The target was an ORF6C domain-containing protein from Paenibacillus, possibly a single domain of the full protein. Its site was rich in arginine and lysine. Helices supplied R35, Q42, K46 and a stretch from position 61 to 77 that included three consecutive arginines, while loops supplied I32 and R84 through D88. The starting binder was a 68-residue minibinder with four helices.

Target sequence: MSSQVVPQDRESLLILIQKKDEQIDSLQKRVICPRKYQDNLQAKGKNHIGKWATLAGESGYTVNRRRAITRMWGDYKKHFGGLRSYRDTLEIHYEDALHWIDAWSMPSYLMDTPTLE

Starting binder: YEFDLDEFVREYGEDDESLKYIYKNLGPKILVKYFGASFGYSEKEAKEDLRYFKKELKEEEKAKKKKQ

Backbone model:
């Protein structure tokens, strides 16, 4: 960006400012969550799956937690438009993402303890 | 080329096919690190999940042989 014409009259300057504001807003809508928010999402998901340890007993939790967390992030990624990873969540969606995780329900087939031992 | 676990997690989704690829092509030590980086597991938790993941793969392979 080596050159830019700057208008001299007030009305043209206000239109330019409005256009720049719209450009900034559009760019902000495409910003992914910063690393701290990504880590908060990770922790939120892990803790949500961990609630099932109390309900299903530790043995069931240990056996199924990978399947459960994989399923949850799979559903999550579909919900937010087919993300490759939850780490690609847009910053504007962060609060919705936290609420979505809280609302996610463990499928019944993951509540049973498999006989893998 | 330097291995970047955080970039690696983004390239491979948090799904079973990605986990199988990592295990078979990069080995169990990398999969344990992936569990930590992707799911927030402690080393102990990741090693426990590796054990169950290996059992699941053996059962899956056994089921495929029965269908053949």
């Amino acid at each position: 960006m080596s050159s830019q014409v700057v208008p001299q009259d007030r009305e043209s300057l206000l239109i330019l400012i409005q256009k720049k504001d719209e450009q900034i807003d559009s760019l902000q809508k495409r910003v992914i969550c910063p690393r701290k928010y990504q880590d908060n999402l990770q922790a939120k998901g892990k803790n949500h799956i961990g609630k099932w340890a109390t309900l299903a007993g530790e043995s069931g939790y240990t056996v199924n937690r990978r399947r459960a967390i994989t399923r949850m992030w799979g559903d999550y990624k579909k919900h937010f438009g087919g993300l490759r990873s939850y780490r690609d969540t847009l910053e504007i969606h962060y609060e919705d993402a936290l609420h979505w995780i809280d609302a996610w329900s463990m499928p019944s087939y993951l509540m049973d303890t498999p006989t893998l031992e | 080329y330097e291995f970047d676990l955080d970039e690696f997690v983004r390239e491979y989704g948090e799904d079973d096919e990605s986990l199988k690829y990592i295990y078979k092509n990069l080995g169990p030590k990398i999969l344990v690190k992936y569990f930590g980086a992707s799911f927030g597991y402690s080393e102990k938790e990741a090693k426990e999940d590796l054990r169950y993941f290996k059992k699941e793969l053996k059962e899956e392979e056994k089921a495929k042989k029965k269908k053949q």

All structures and binding outcomes were computational predictions, and none was measured by experiment. Each mutant was made from the best binder so far, called the parent, and compared with it.

## Mutant 1: E14P

E14P left the modeled likelihood of binding about the same. In a binder loop, E14 had lain against target W73, S85 and Y86, with a salt bridge to K77 and a hydrogen bond to S85. Proline kept only the W73 contact. Its rigidity may have offset the losses, but the parent was retained.

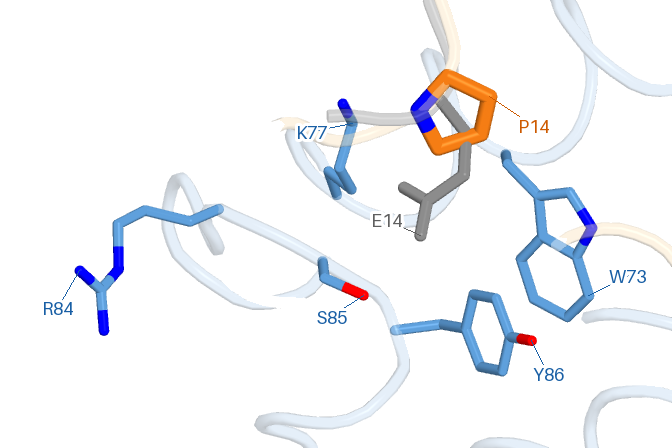
E14P beside target W73, K77, S85 and Y86, with the old side chain gray, the new one orange and target residues blue. Dashes in these pictures mark polar contacts in a single prediction; only those that persist from model to model count as bonds in the text.

## Mutant 2: E56K

By the model, E56K was less likely to bind. E56, in the binder's fourth helix, had formed salt bridges with target R66 and R67, whereas the lysine mutant could not be placed reliably. A positive charge was probably repelled by these arginines.

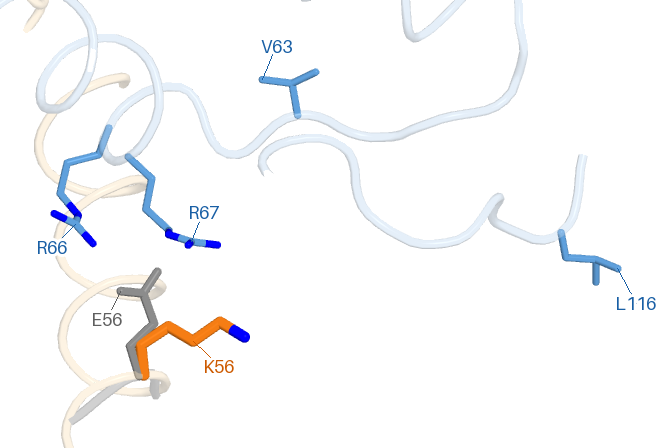
E56K near target V63, R66 and R67.

## Mutant 3: F39V

F39V lowered the predicted chance of binding. The ring of F39, in the binder's third helix, had rested on target I69 and W73. With valine, the model found no dependable arrangement of the complex. This short, branched side chain probably could not cover the same hydrophobic patch.

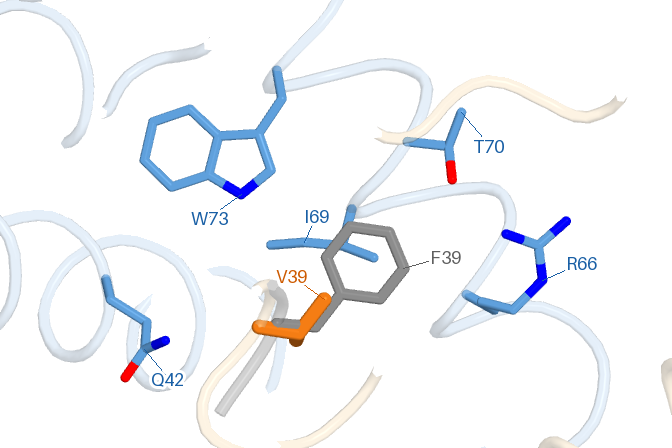
F39V near target I69, T70 and W73.

## Mutant 4: Y41F

Y41F was more likely to bind, by the model, and became the parent. Y41, in the loop after the binder's third helix, had leaned on target R65. Phenylalanine reached K46 and I69 as well, although binder R10 lost a hydrogen bond to target Q38. Removing the hydroxyl may have let the ring settle among the nonpolar parts of these side chains.

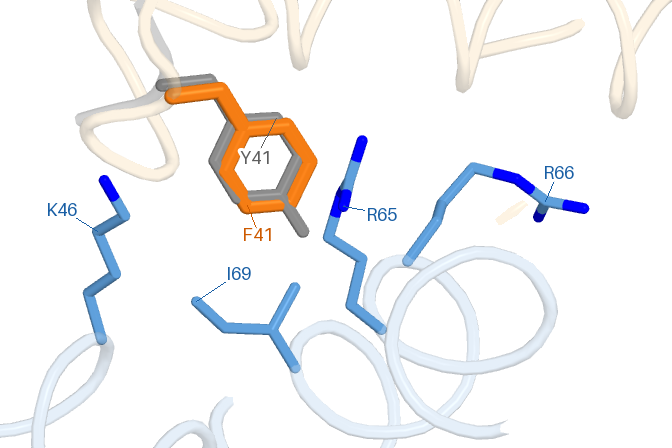
Y41F among target K46, R65 and I69.

## Mutant 5: E11K+S38A

The model judged E11K+S38A more likely to bind, and both mutations were carried forward. E11, in the binder's first helix, had no persistent partner, and lysine only grazed target R84. In the third helix, A38 preserved the backbone hydrogen bond that serine had made to target Y86. Binder D6 gained packing against target R35 and R87, and binder R10 against target I32, while binder F39 left target T70. Alanine may have steadied its helix, but neither mutation was tested alone.

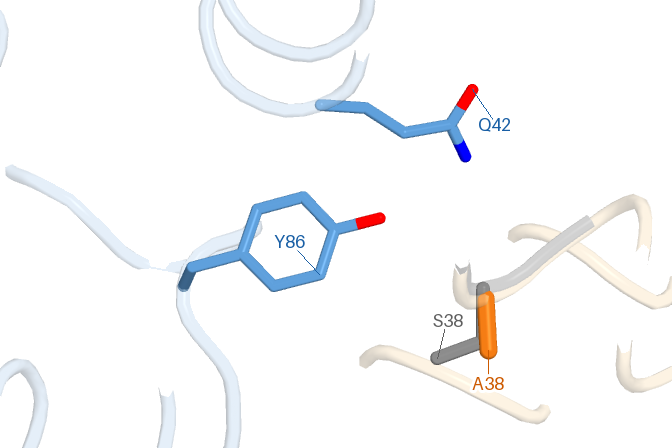
S38A beside target Q42 and Y86.

## Mutant 6: A37G+E48K

A37G+E48K came out less likely to bind in the model. Glycine kept the backbone hydrogen bonds from the binder's third helix to target Q42 and R87. In the fourth helix, lysine gave up the E48 salt bridge to target R65 and found no lasting partner. Binder D49 and D16 also lost their bridges, to target R65 and R66 respectively. Charge reversal was a plausible cause, though glycine could also have loosened its helix.

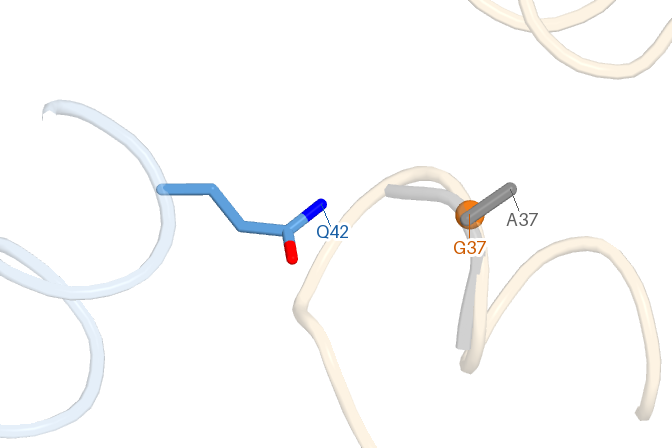
A37G next to target Q42.

## Mutant 7: D49E

With D49E, binding was predicted to be less likely. D49, in the binder's fourth helix, had lain against target R65 and formed a salt bridge with it. The longer glutamate paired with R66 instead, and binder F41 and E45 also lost their hold on R65. In this parent, the extra length apparently disturbed the group of residues around that arginine.

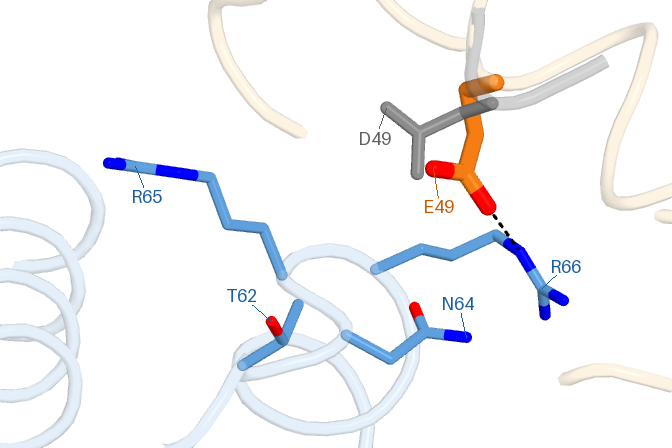
D49E near target R65 and R66.

## Mutant 8: E14L+F39Y

E14L+F39Y was less likely to bind, according to the model. In the binder loop, leucine touched only target Y86, giving up the polar bonds to K77 and S85. Tyrosine at binder position 39 kept target I69, met R66 and hydrogen-bonded to T70, but left W73. Neither position now touched that tryptophan, which may have mattered, although the two effects could not be separated.

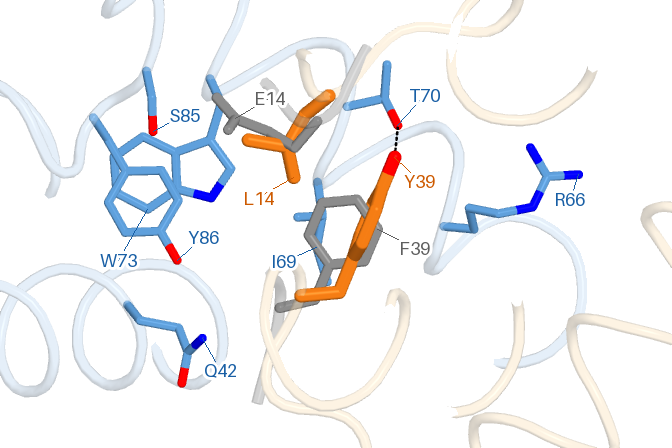
E14L and F39Y near target I69, T70, W73 and Y86.

## Mutant 9: E14D

The modeled chance of binding fell with E14D. Aspartate kept the salt bridge to target K77 but lost glutamate's contacts with W73, S85 and Y86. Charge alone thus seemed insufficient. Since proline had been tolerated without the bridge, contact with W73 may have counted for more.

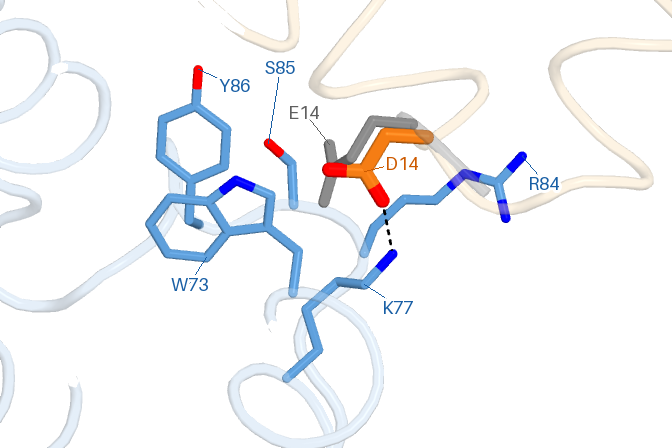
E14D near target W73, K77, S85 and Y86.

## Mutant 10: F41Q

F41Q was far less likely to bind, by the model. The binder's phenylalanine had rested against target R65, whereas glutamine merely brushed K46. Binder E45 lost its backbone hydrogen bond to R65, and binder E48 its salt bridge. The ring probably held the arginine in place for these partners, which a flexible polar side chain could not do.

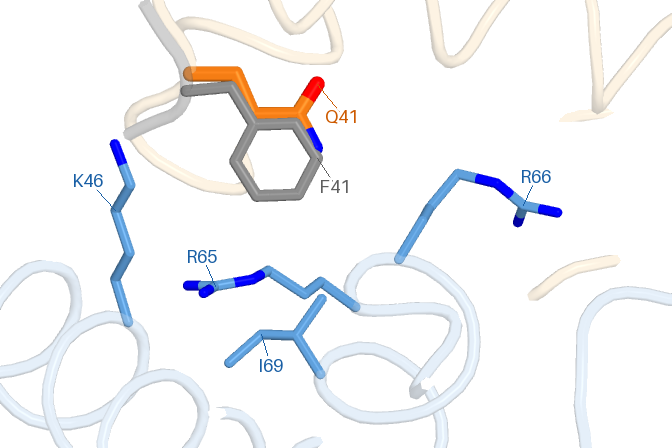
F41Q among target K46, R65 and I69.

## Mutant 11: D6N+G40P

D6N+G40P sharply reduced the predicted likelihood of binding. D6, in the binder's first helix, had formed salt bridges with target R35 and R87, and the backbone of binder loop residue G40 had hydrogen-bonded to target K46. The mutant had no trustworthy placement. Asparagine removed the charge and proline constrained the turn, so either could have been responsible.

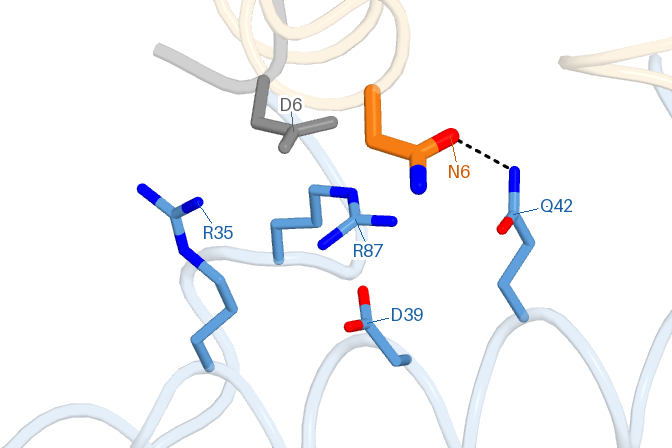
D6N near target R35 and R87.

## Mutant 12: A37Q+E45L

The model rated A37Q+E45L much less likely to bind. At binder position 37, glutamine kept the backbone hydrogen bond to target Q42 but lost the one to R87. E45, in the fourth helix, had a salt bridge to target K46 and a backbone hydrogen bond to R65, whereas leucine only skimmed R65. Losing an acid between these basic residues was plausibly costly, but its effect was not isolated.

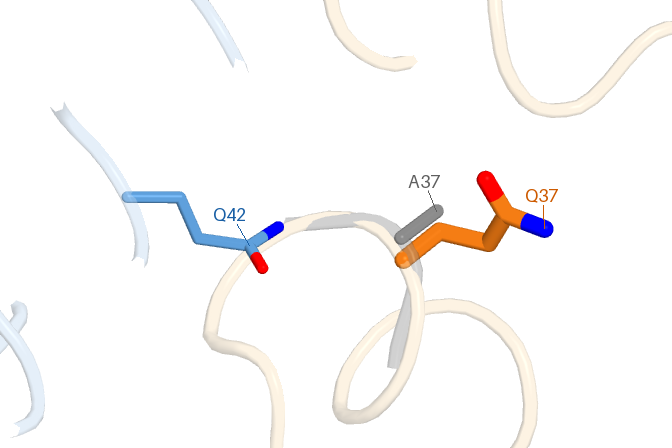
A37Q next to target Q42.

## Mutant 13: R10M

R10M was about as likely to bind as the parent, by the model, and was not kept. Methionine in the binder's first helix still lay against target R87, but lost arginine's contact with I32 and salt bridge to D88. It also removed a positive charge near target R84, which may have balanced those losses.

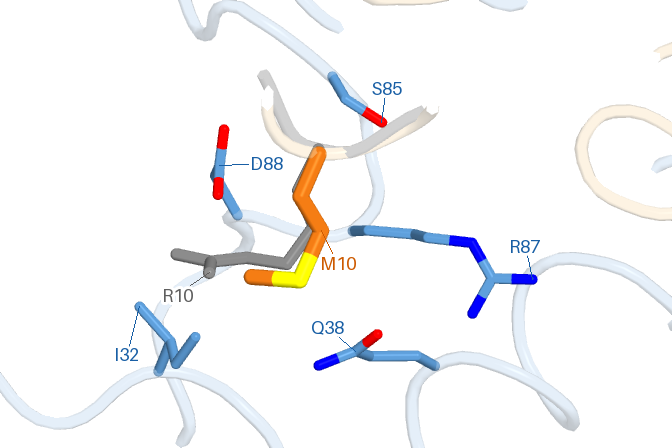
R10M near target I32, R87 and D88.

## Mutant 14: V9I+L19Q

V9I+L19Q raised the modeled chance of binding and became the parent. Isoleucine rested on target R87, as valine had. In the binder's second helix, L19 had simply leaned on target R66, whereas glutamine hydrogen-bonded to R66 and T70. Binder A38 added a backbone hydrogen bond to target Q42, and binder F41 gained contact with target I69, while binder D6 and R10 lost some packing. An amide seemed suited to this polar spot, though the gain belonged to the pair.

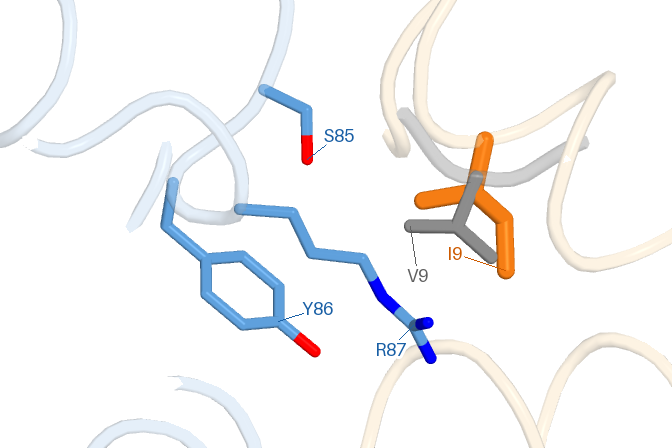
V9I beside target Y86 and R87.

## Mutant 15: A37Y+E56D

A37Y+E56D made little difference to predicted binding, so the parent stood. Tyrosine preserved the binder's backbone hydrogen bonds to target Q42 and R87, suggesting room for a large side chain. E56 had formed a salt bridge with target R66 and lain against R67. Aspartate bridged to both, maintaining the charge match.

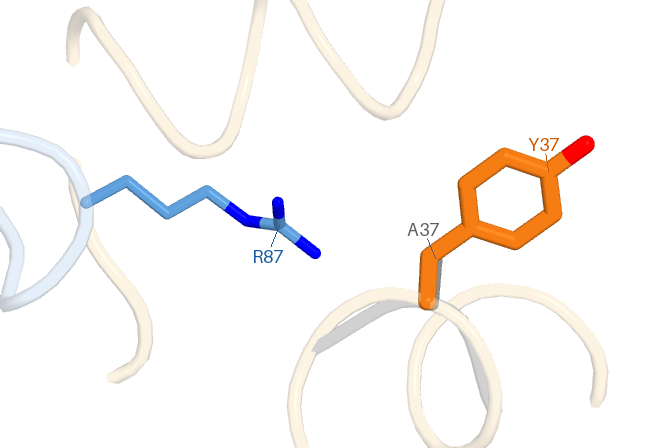
A37Y next to target R87.

## Mutant 16: D49E+K62R

For D49E+K62R, the modeled likelihood of binding hardly moved, and neither mutation was kept. Glutamate again left target R65, this time hydrogen-bonding to the backbone of R66. Binder position 62, in the fourth helix, had no regular target contact with either side chain. The contacts did not clearly explain why D49E was tolerated here, with a different parent and a second mutation.

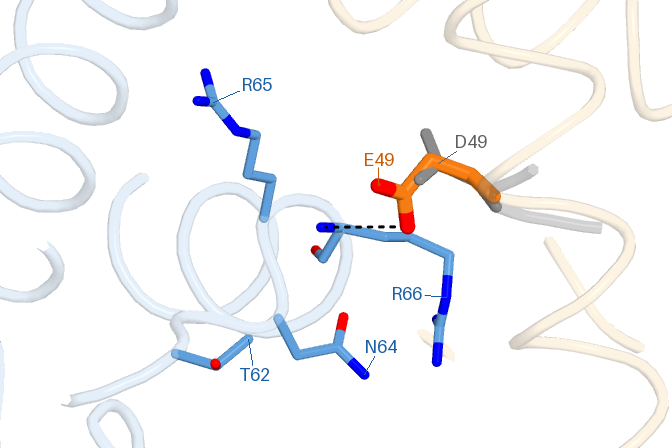
D49E near target N64, R65 and R66.

## Mutant 17: E48D+E56W

By the model, E48D+E56W was neither more nor less likely to bind, and it was set aside. Binder E48 had touched target T62 and formed a salt bridge with R65, which aspartate scarcely reached. Tryptophan at binder position 56 traded a salt bridge for packing against target R66 and R67. Aromatic rings can lie favorably along arginines, which may have compensated.

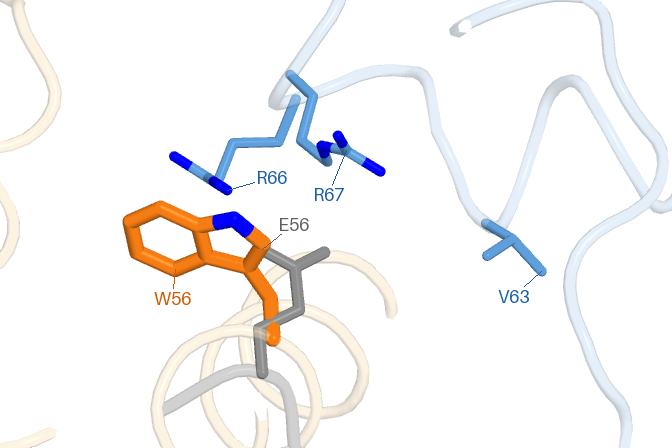
E56W beside target V63, R66 and R67.

## Mutant 18: D16Q+D49E

D16Q+D49E left the predicted chance of binding essentially unchanged, and the parent stayed. In the binder's second helix, glutamine replaced the D16 salt bridge to target R66 with a hydrogen bond. Glutamate at binder position 49 again favored R66, and binder E45 lost its packing and backbone hydrogen bond with target R65. A neutral polar partner for R66 appeared adequate in this combination.

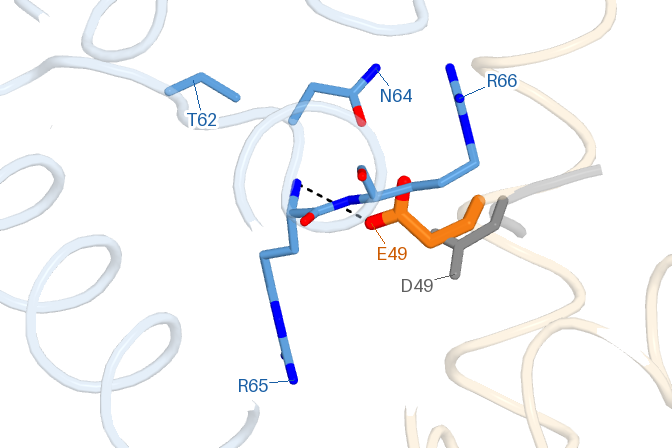
D49E near target T62, R65 and R66.

## Mutant 19: E14L+A38I

E14L+A38I was less likely to bind in the model and was discarded. Of the binder glutamate's partners, leucine retained only target S85. Isoleucine kept the backbone hydrogen bonds at binder position 38 and added packing against target Y86. However, binder I9 and R10 came away from target R87, and binder D6 lost its bridge to target R35. Either the loss of W73 contact or crowding by isoleucine could have contributed.

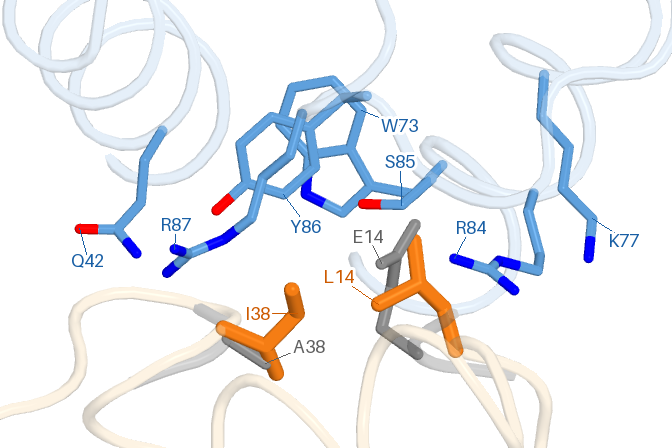
E14L and A38I near target Q42, W73, S85 and Y86.

## The final design

The best design was mutant 14, carrying V9I+E11K+L19Q+S38A+Y41F. By the model, it was far more likely to bind than the starting binder, and its interface was predicted with confidence.

Final binder: YEFDLDEFIRKYGEDDESQKYIYKNLGPKILVKYFGAAFGFSEKEAKEDLRYFKKELKEEEKAKKKKQ

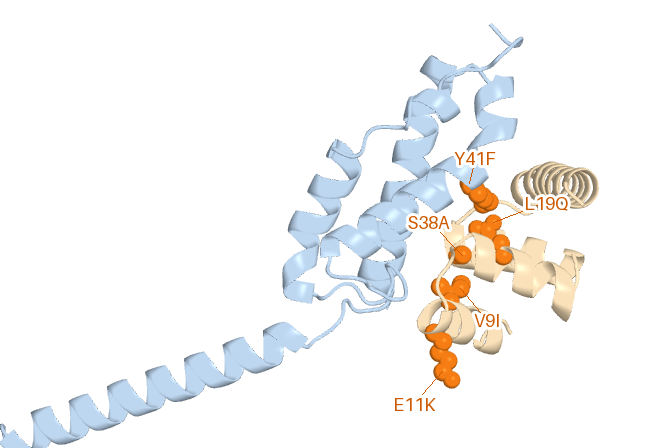
The final complex, with the target pale blue, the binder pale orange and side chains that differ from the start as orange spheres.

## What the target wanted

The predictions favored an aromatic core surrounded by acidic and polar side chains. Binder F39 covered target I69 and W73, and binder F41 lay among target K46, R65 and I69, where phenylalanine outdid both tyrosine and glutamine. Binder F35, Y52 and F53 added packing around target T62, V63 and R66, but were never varied. The backbone of binder positions 37, 38 and 40 bonded to target Q42, K46, Y86 and R87, with alanine, alanine and glycine in the best design.

Around this core, the model favored keeping binder D6 facing target R35 and R87, and binder E45, E48 and D49 around target R65. Binder position 14 did best with glutamate or proline, both of which touched target W73. Glutamine at binder position 19 was favored together with isoleucine at 9, while positions 10, 16 and 56 tolerated some uncharged replacements.

The predictions argued against lysine facing the target's arginine cluster, replacing the core rings with smaller side chains, and aspartate at binder position 14. On the weaker evidence of paired mutations, they also discouraged leucine at binder positions 14 and 45 and proline at 40.